The target was azurin, with this sequence: MKILTIFLTVFFSYFPQVWAASCAVEINGSDSMMFDAKEINVGSECTDFALTLTHTGGLPVNIMGHNVVIVKEADFKSVVGAINMSHGVAEGYLSPESPVLAKTALIGGGETTSVTVDAGIFEKGQSYTFFCSFPGHYTMMKGSFSIN

The starting minibinder had this sequence: SLYEIIMKKAREILSILEEILEERPDDGQLKTFLKEFRYLISIAEANPDSEKILKAVLLYGQVYLAAVIEEIEEENQ

Structure prediction before any mutation:
């Protein structure tokens, strides 16, 4: 007697989650001087997006301060080159003349900050950089930003 | 002690970066970094029992020294 084994193939259909690129961007910065993302993507359908930074560490802003600053990639070296202690925490140490497209406040551990950004100032296919402007943090805390 | 180990390493890093600045006196980013690093070293000296502060000050120095060394190596290619 041959037992016919019926192989029941269970199709796990992942409905592709079509994540329309979110109009809410959330990123974390740590006491290890790290962002938890190397890329930020915002959908071209977004009129505005919320940029939210949470500092997951415990160190104060004058020791391990973090923000998120967005610039054109072509402007990154000049913006970083103009960072100075004399510009102060309230400015994220950025020069007021720097061509910054968006920035959050510079925050310390346990804090959260958010800013609403006009997505229309960005162009699809253009290269943008996000980074932390606390002096020297850009060496570790940097990534790409795009409108898709 | 952890304090003595970390602060010895942090001060060695500071000394190396100061020597680099002497060879590169127009490096504005290195000047800005060193000003902040000296301040953070002073904060660590005032908080000898804070492992979090001590480790953060050392990390800050180590990361920037590595970045400066990499920049110098790229210039020499």
């Amino acid at each position: 007697m041959k037992i016919l084994t019926i192989f029941l193939t269970v199709f796990f259909s992942y409905f592709p989650q079509v994540w329309a690129a979110s109009c809410a961007v959330e990123i974390n910065g740590s006491d290890s001087m790290m962002f938890d993302a190397k890329e930020i993507n915002v959908g071209s359908e977004c009129t505005d997006f919320a940029l939210t930074l949470t500092h997951t560490g415990g160190l104060p802003v004058n020791i391990m301060g973090h923000n998120v600053v967005i610039v054109k990639e072509a402007d990154f070296k000049s913006v970083v080159g103009a960072i100075n202690m004399s510009h102060g925490v309230a400015e994220g140490y950025l020069s007021p003349e720097s061509p910054v497209l968006a920035k959050t406040a510079l925050i310390g551990g346990g804090e959260t900050t958010s800013v609403t950004v006009d997505a229309g100032i960005f162009e699809k296919g253009q290269s943008y950089t996000f980074f932390c402007s606390f002096p020297g943090h850009y060496t570790m805390m940097k990534g790409s930003f795009s409108i898709n | 002690s952890l304090y003595e180990i970390i602060m010895k390493k942090a001060r060695e890093i500071l000394s190396i970066l100061e020597e680099i600045l002497e060879e590169r006196p127009d490096d504005g980013q290195l000047k800005t970094f060193l000003k902040e690093f000296r301040y953070l070293i002073s904060i660590a000296e005032a908080n000898p029992d804070s492992e979090k502060i001590l480790k953060a000050v050392l990390l800050y120095g180590q990361v920037y020294l590595a970045a400066v060394i990499e920049e110098i190596e790229e210039e020499n290619q």

All structures and binding effects described here were computed rather than measured.

The first mutant carried E36->L and was predicted to hold the target about as tightly as the starting design. In helix 2, the glutamate had rested against target M85 and F134. Leucine kept both and reached P135, but that brought no clear benefit, so the starting sequence remained the working design.

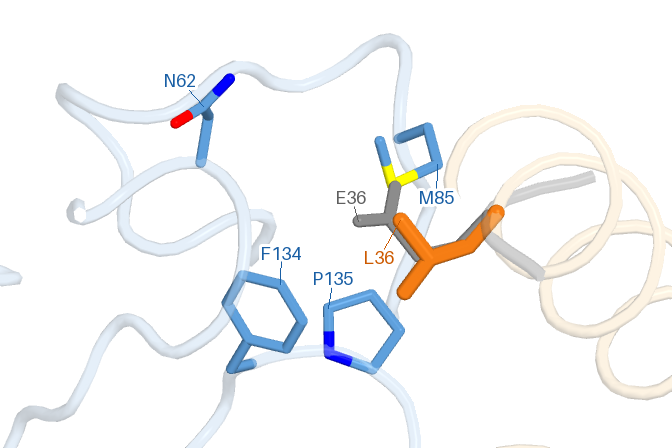
E36->L is shown with the old side chain in gray, the new one in orange, and target N62, M85, F134 and P135 in blue. These views use one predicted model apiece and draw its polar contacts as dashes; only those that persist from model to model count as bonds in the text.

With A10->I, the modelled complex was looser than that of the working design. Neither residue at this helix 1 position made lasting contact with the target, so the contacts did not explain the loss. The larger, branched side chain may have disturbed the binder's own packing.

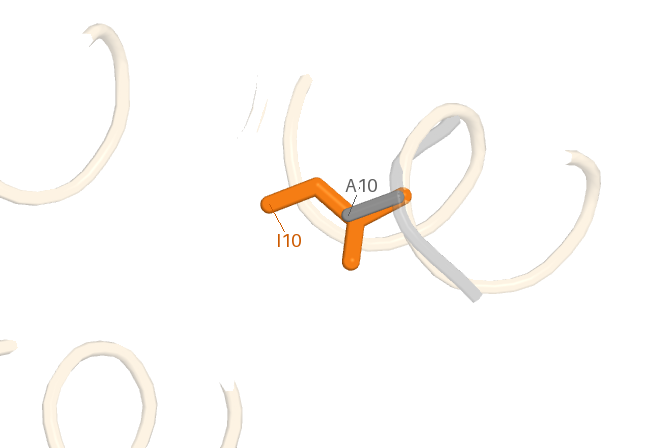
A10->I is shown, with no target residue near enough to draw.

Introducing L59->E sharply lowered the predicted affinity. The binder's leucine, in helix 3, had lain against target S32, and the mutant could not be placed reliably on the target. One possible cause was the new negative charge near target D31.

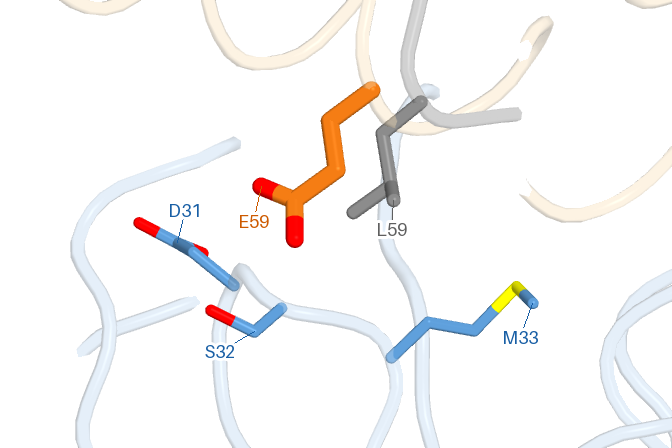
Binder swap L59->E is shown with target D31, S32 and M33.

When the binder took on Q29->E and Y60->L, its computed engagement with the target was enhanced. In helix 2, position 29 kept target V80 and exchanged G81 for Y138, to which it formed a hydrogen bond. In helix 3, the tyrosine had touched target F134 and H137 and hydrogen-bonded to the P135 backbone, whereas leucine settled against M33 and G136. Binder E36 also gained contact with target P135. Neither swap could be credited alone, and both entered the working design.

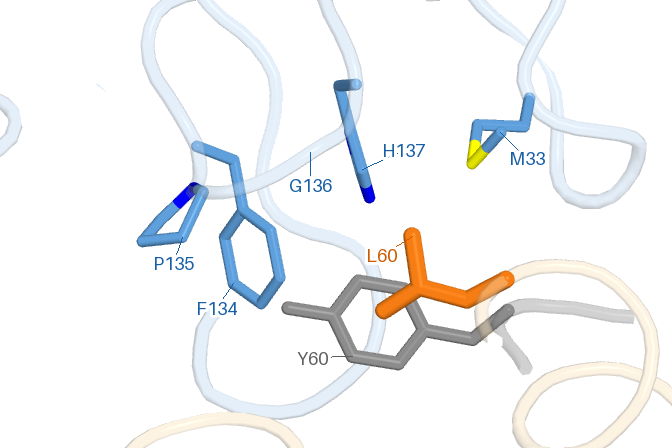
Y60->L is shown with target M33, F134, P135, G136 and H137.

The prediction for T32->Y was reduced binding. This helix 2 threonine had hydrogen-bonded to the backbone of target I83 while nestling against I83, N84 and P135. Tyrosine retained only N84, and binder Y39 lost its hydrogen bond to target N62. A short side chain probably set its hydroxyl near the loop backbone in a way the large ring could not.

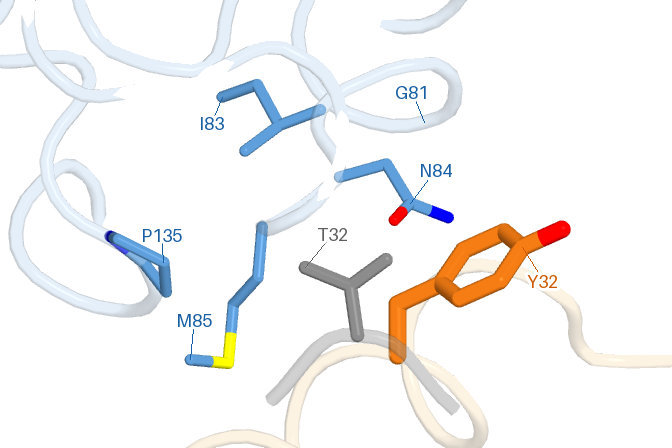
T32->Y is shown with target G81, I83, N84, M85 and P135.

After G28->Q and A67->S, the binder was expected to hold on about as tightly as the working design. Position 28, in helix 2, still only grazed target G81, and position 67, in helix 3, still leaned on target T139. The polar groups found no new partners, and neither swap was kept.

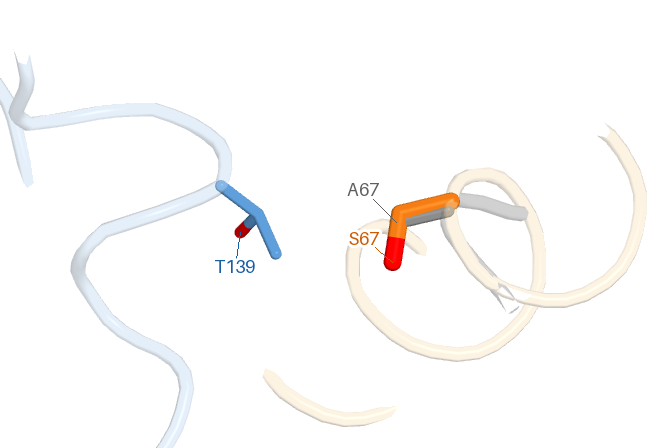
A67->S is shown with target T139.

The complex bearing K52->T was predicted to be far looser than that of the working design. The helix 3 lysine had only brushed target L59, while threonine sat more firmly against it, so the contacts offered no explanation. Lysine's charge or its greater preference for helices may have mattered.

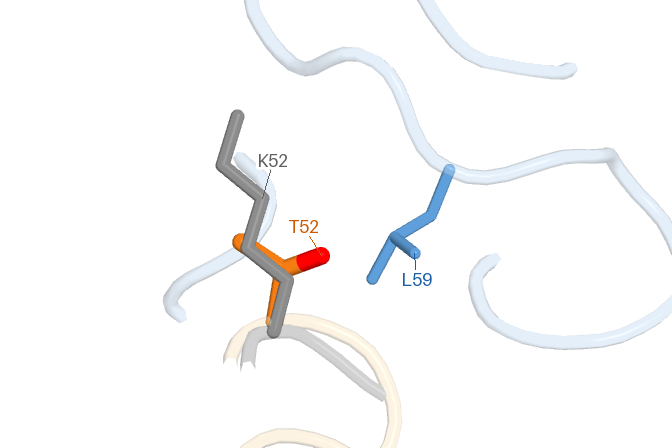
K52->T is shown with target L59.

Introducing I43->E greatly lowered the computed affinity. The helix 2 isoleucine had met target I63, and the mutant had no dependable bound arrangement. A carboxylate is costly to remove from water and was probably a poor partner for that nonpolar side chain.

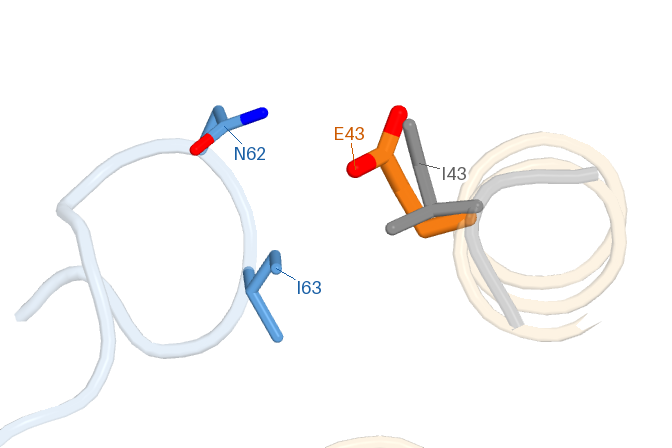
I43->E is shown with target N62 and I63, with the mutant laid onto the earlier design's pose.

With I53->F, the modelled engagement was severely impaired. This helix 3 position still touched target I63, but the binder shifted. Binder E29 lost its hydrogen bond to target Y138, while binder T32 and F33 left target N84 and G136, respectively, for M85. The ring seemed too bulky to fit without displacing the rest of the interface.

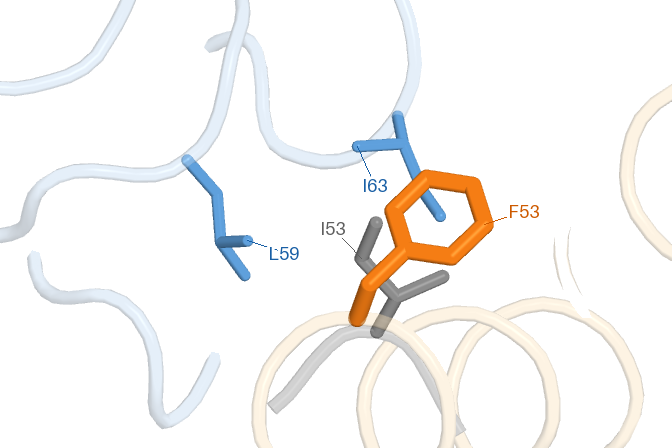
I53->F is shown with target L59 and I63.

The computed verdict on E29->W was greatly reduced binding. Tryptophan stayed against target Y138 without the hydrogen bond and traded V80 for G81. Contacts formed elsewhere, but binder E36 and L60 parted from target P135 and G136, respectively. Accommodating the large indole probably unsettled the surrounding fit.

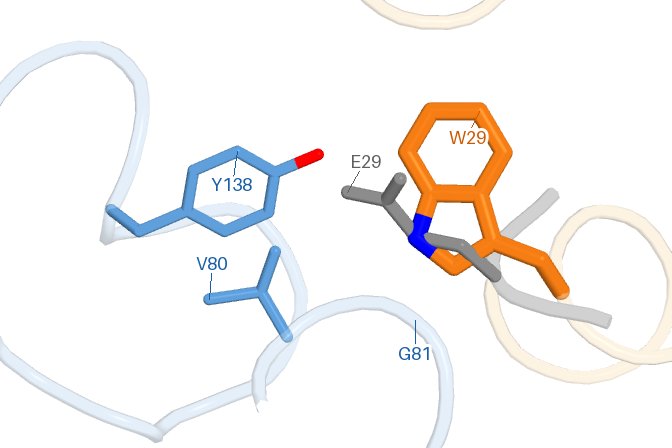
E29->W is shown with target V80, G81 and Y138.

After K35->E, the binder was predicted to hold the target more tightly than the working design did. The helix 2 lysine had skimmed target M85, and glutamate made similarly faint contact with N84 and M85. These contacts did not account for the gain, which may have come from longer-range effects of reversing the charge. The swap joined the working design.

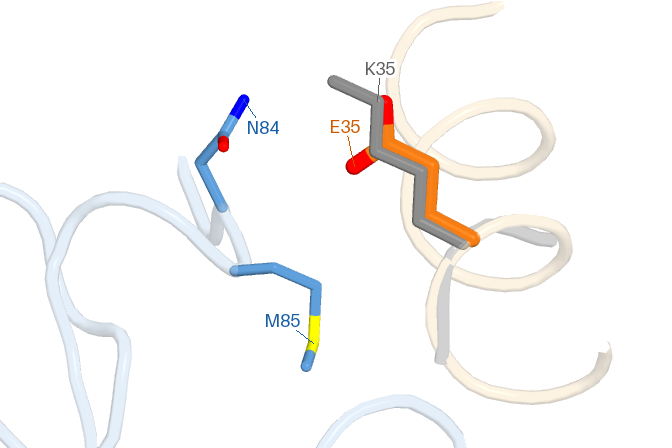
K35->E is shown with target N84 and M85.

The modelled complex with A67->Q was about as tight as that of the working design. Glutamine lay against target T139, as alanine and serine had, suggesting a position tolerant of some added size and polarity. Alanine was retained.

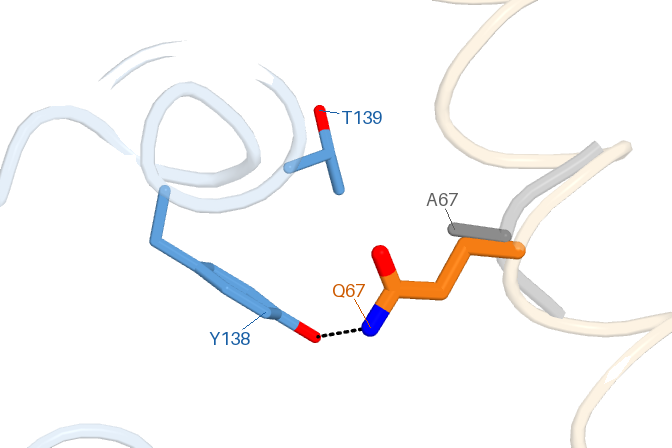
A67->Q is shown with target Y138 and T139.

Introducing E29->T and L60->P lowered the predicted affinity steeply. Position 29 left target V80 and Y138 for a glancing contact with K77. Proline still met target M33 and G136, but the binder moved, and the hydrogen bond from its T32 switched from the backbone of target I83 to that of G81. Proline lacks the amide hydrogen that a helix needs and may have distorted helix 3, although the two swaps were not separated.

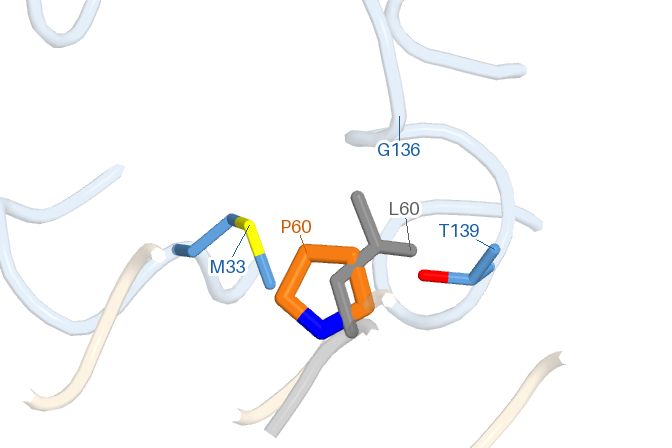
L60->P is shown with target M33, G136 and T139, with the old binder laid onto the new pose.

When the binder took on L40->K, its expected engagement was badly impaired. The helix 2 leucine had rested on target I63. Lysine touched I63 and F134 and hydrogen-bonded to the N62 backbone, but binder E29, T32 and E36 lost their packing against target V80, I83 and F134, respectively. The new bond apparently could not repay the cost of placing a charge among nonpolar groups.

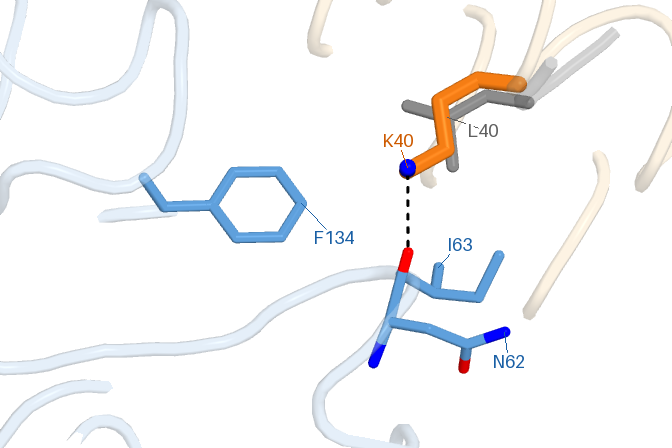
L40->K is shown with target N62, I63 and F134.

For the mutant combining E29->V and F33->L, the prediction was much weaker binding. Valine scarcely reached target G81 and Y138, and position 33, in helix 2, moved from target G136 to P135. Binder T32 and L60 lost packing against target I83 and G136, though binder Y64 gained a hydrogen bond to the target's P135 backbone. This mutant alone could not assign the loss to either swap.

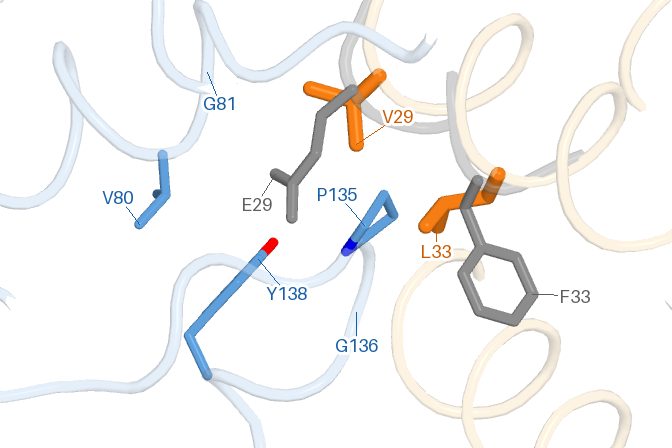
E29->V and F33->L are shown with target V80, G81, P135, G136 and Y138.

After T32->F and L60->N, the binder's computed hold was far looser than the working design's. Phenylalanine covered target I83, N84, M85 and P135 but could not supply threonine's hydrogen bond. Asparagine left target M33 and G136 to hydrogen-bond with H137 and the I63 backbone. Binder K52 gained a salt bridge to target D31, while binder E29 and E36 lost packing. The added polar contacts seemed not to compensate, but either swap could have been responsible.

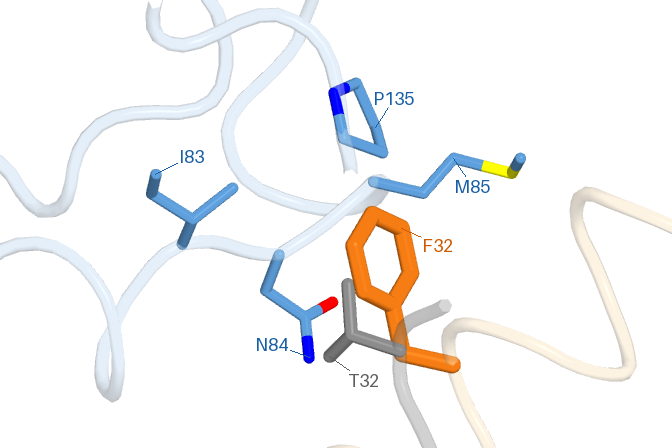
T32->F is shown with target I83, N84, M85 and P135.

The complex bearing E29->V alone was predicted to be about as tight as that of the working design. Valine kept target V80 and Y138 without the hydrogen bond, which therefore appeared dispensable. This also implicated F33->L, by itself or in combination with valine, in that pair's earlier loss. Glutamate stayed in the working design.

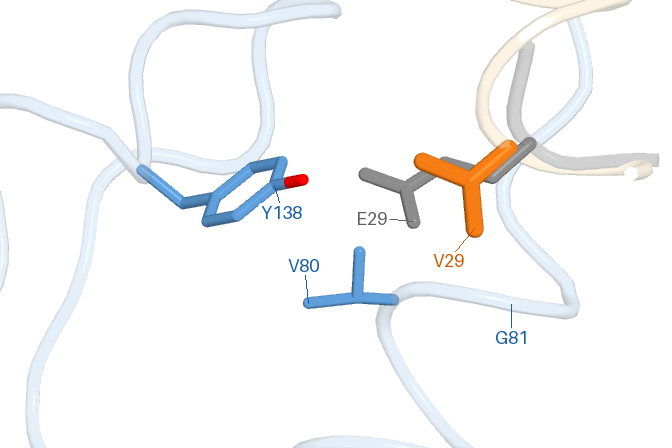
E29->V is shown with target V80, G81 and Y138.

Introducing E36->M raised the predicted affinity. Methionine preserved the contacts with target M85, F134 and P135 and extended to Y93. Leucine, tried in an earlier background, had neither reached Y93 nor helped, so the gain probably owed more to methionine's flexible, nonpolar reach than to removing the charge alone. The swap was kept.

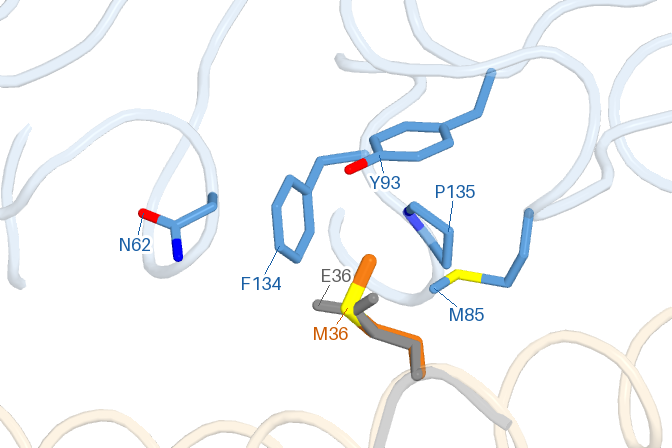
E36->M is shown with target N62, M85, Y93, F134 and P135.

The best design combined Q29->E, K35->E, E36->M and Y60->L and was predicted to bind far better than the start. Its sequence was: SLYEIIMKKAREILSILEEILEERPDDGELKTFLEMFRYLISIAEANPDSEKILKAVLLLGQVYLAAVIEEIEEENQ

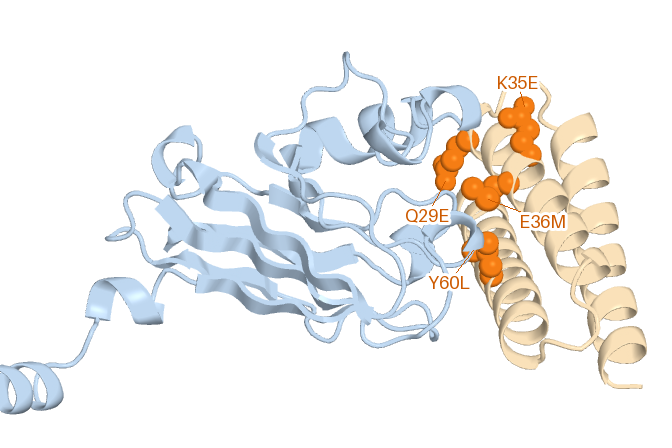
The final complex is shown with the target in pale blue, the binder in pale orange and the side chains that differ from the start as orange spheres.

Overall, the predictions favored a binder whose helices 2 and 3 laid closely fitted, mostly nonpolar side chains against azurin. Binder L40, I43 and I53 gathered around target I63, and a long, flexible M36 spanned target M85, Y93, F134 and P135. A small hydroxyl-bearing T32 suited the backbone of target I83. Binder F33 and L60 covered target G136, although both were changed only in paired swaps. Position 29 accepted glutamate or valine against target V80 and Y138. On the binder, glutamate was preferred to lysine at 35, and lysine to threonine at 52, while 67 was tolerant.

The predictions argued against lysine at binder position 40, glutamate at 43 or 59, large rings at 29, 32 or 53, and probably proline at 60. They favored side chains that extended the existing fit over those that gained contacts at the expense of their neighbors.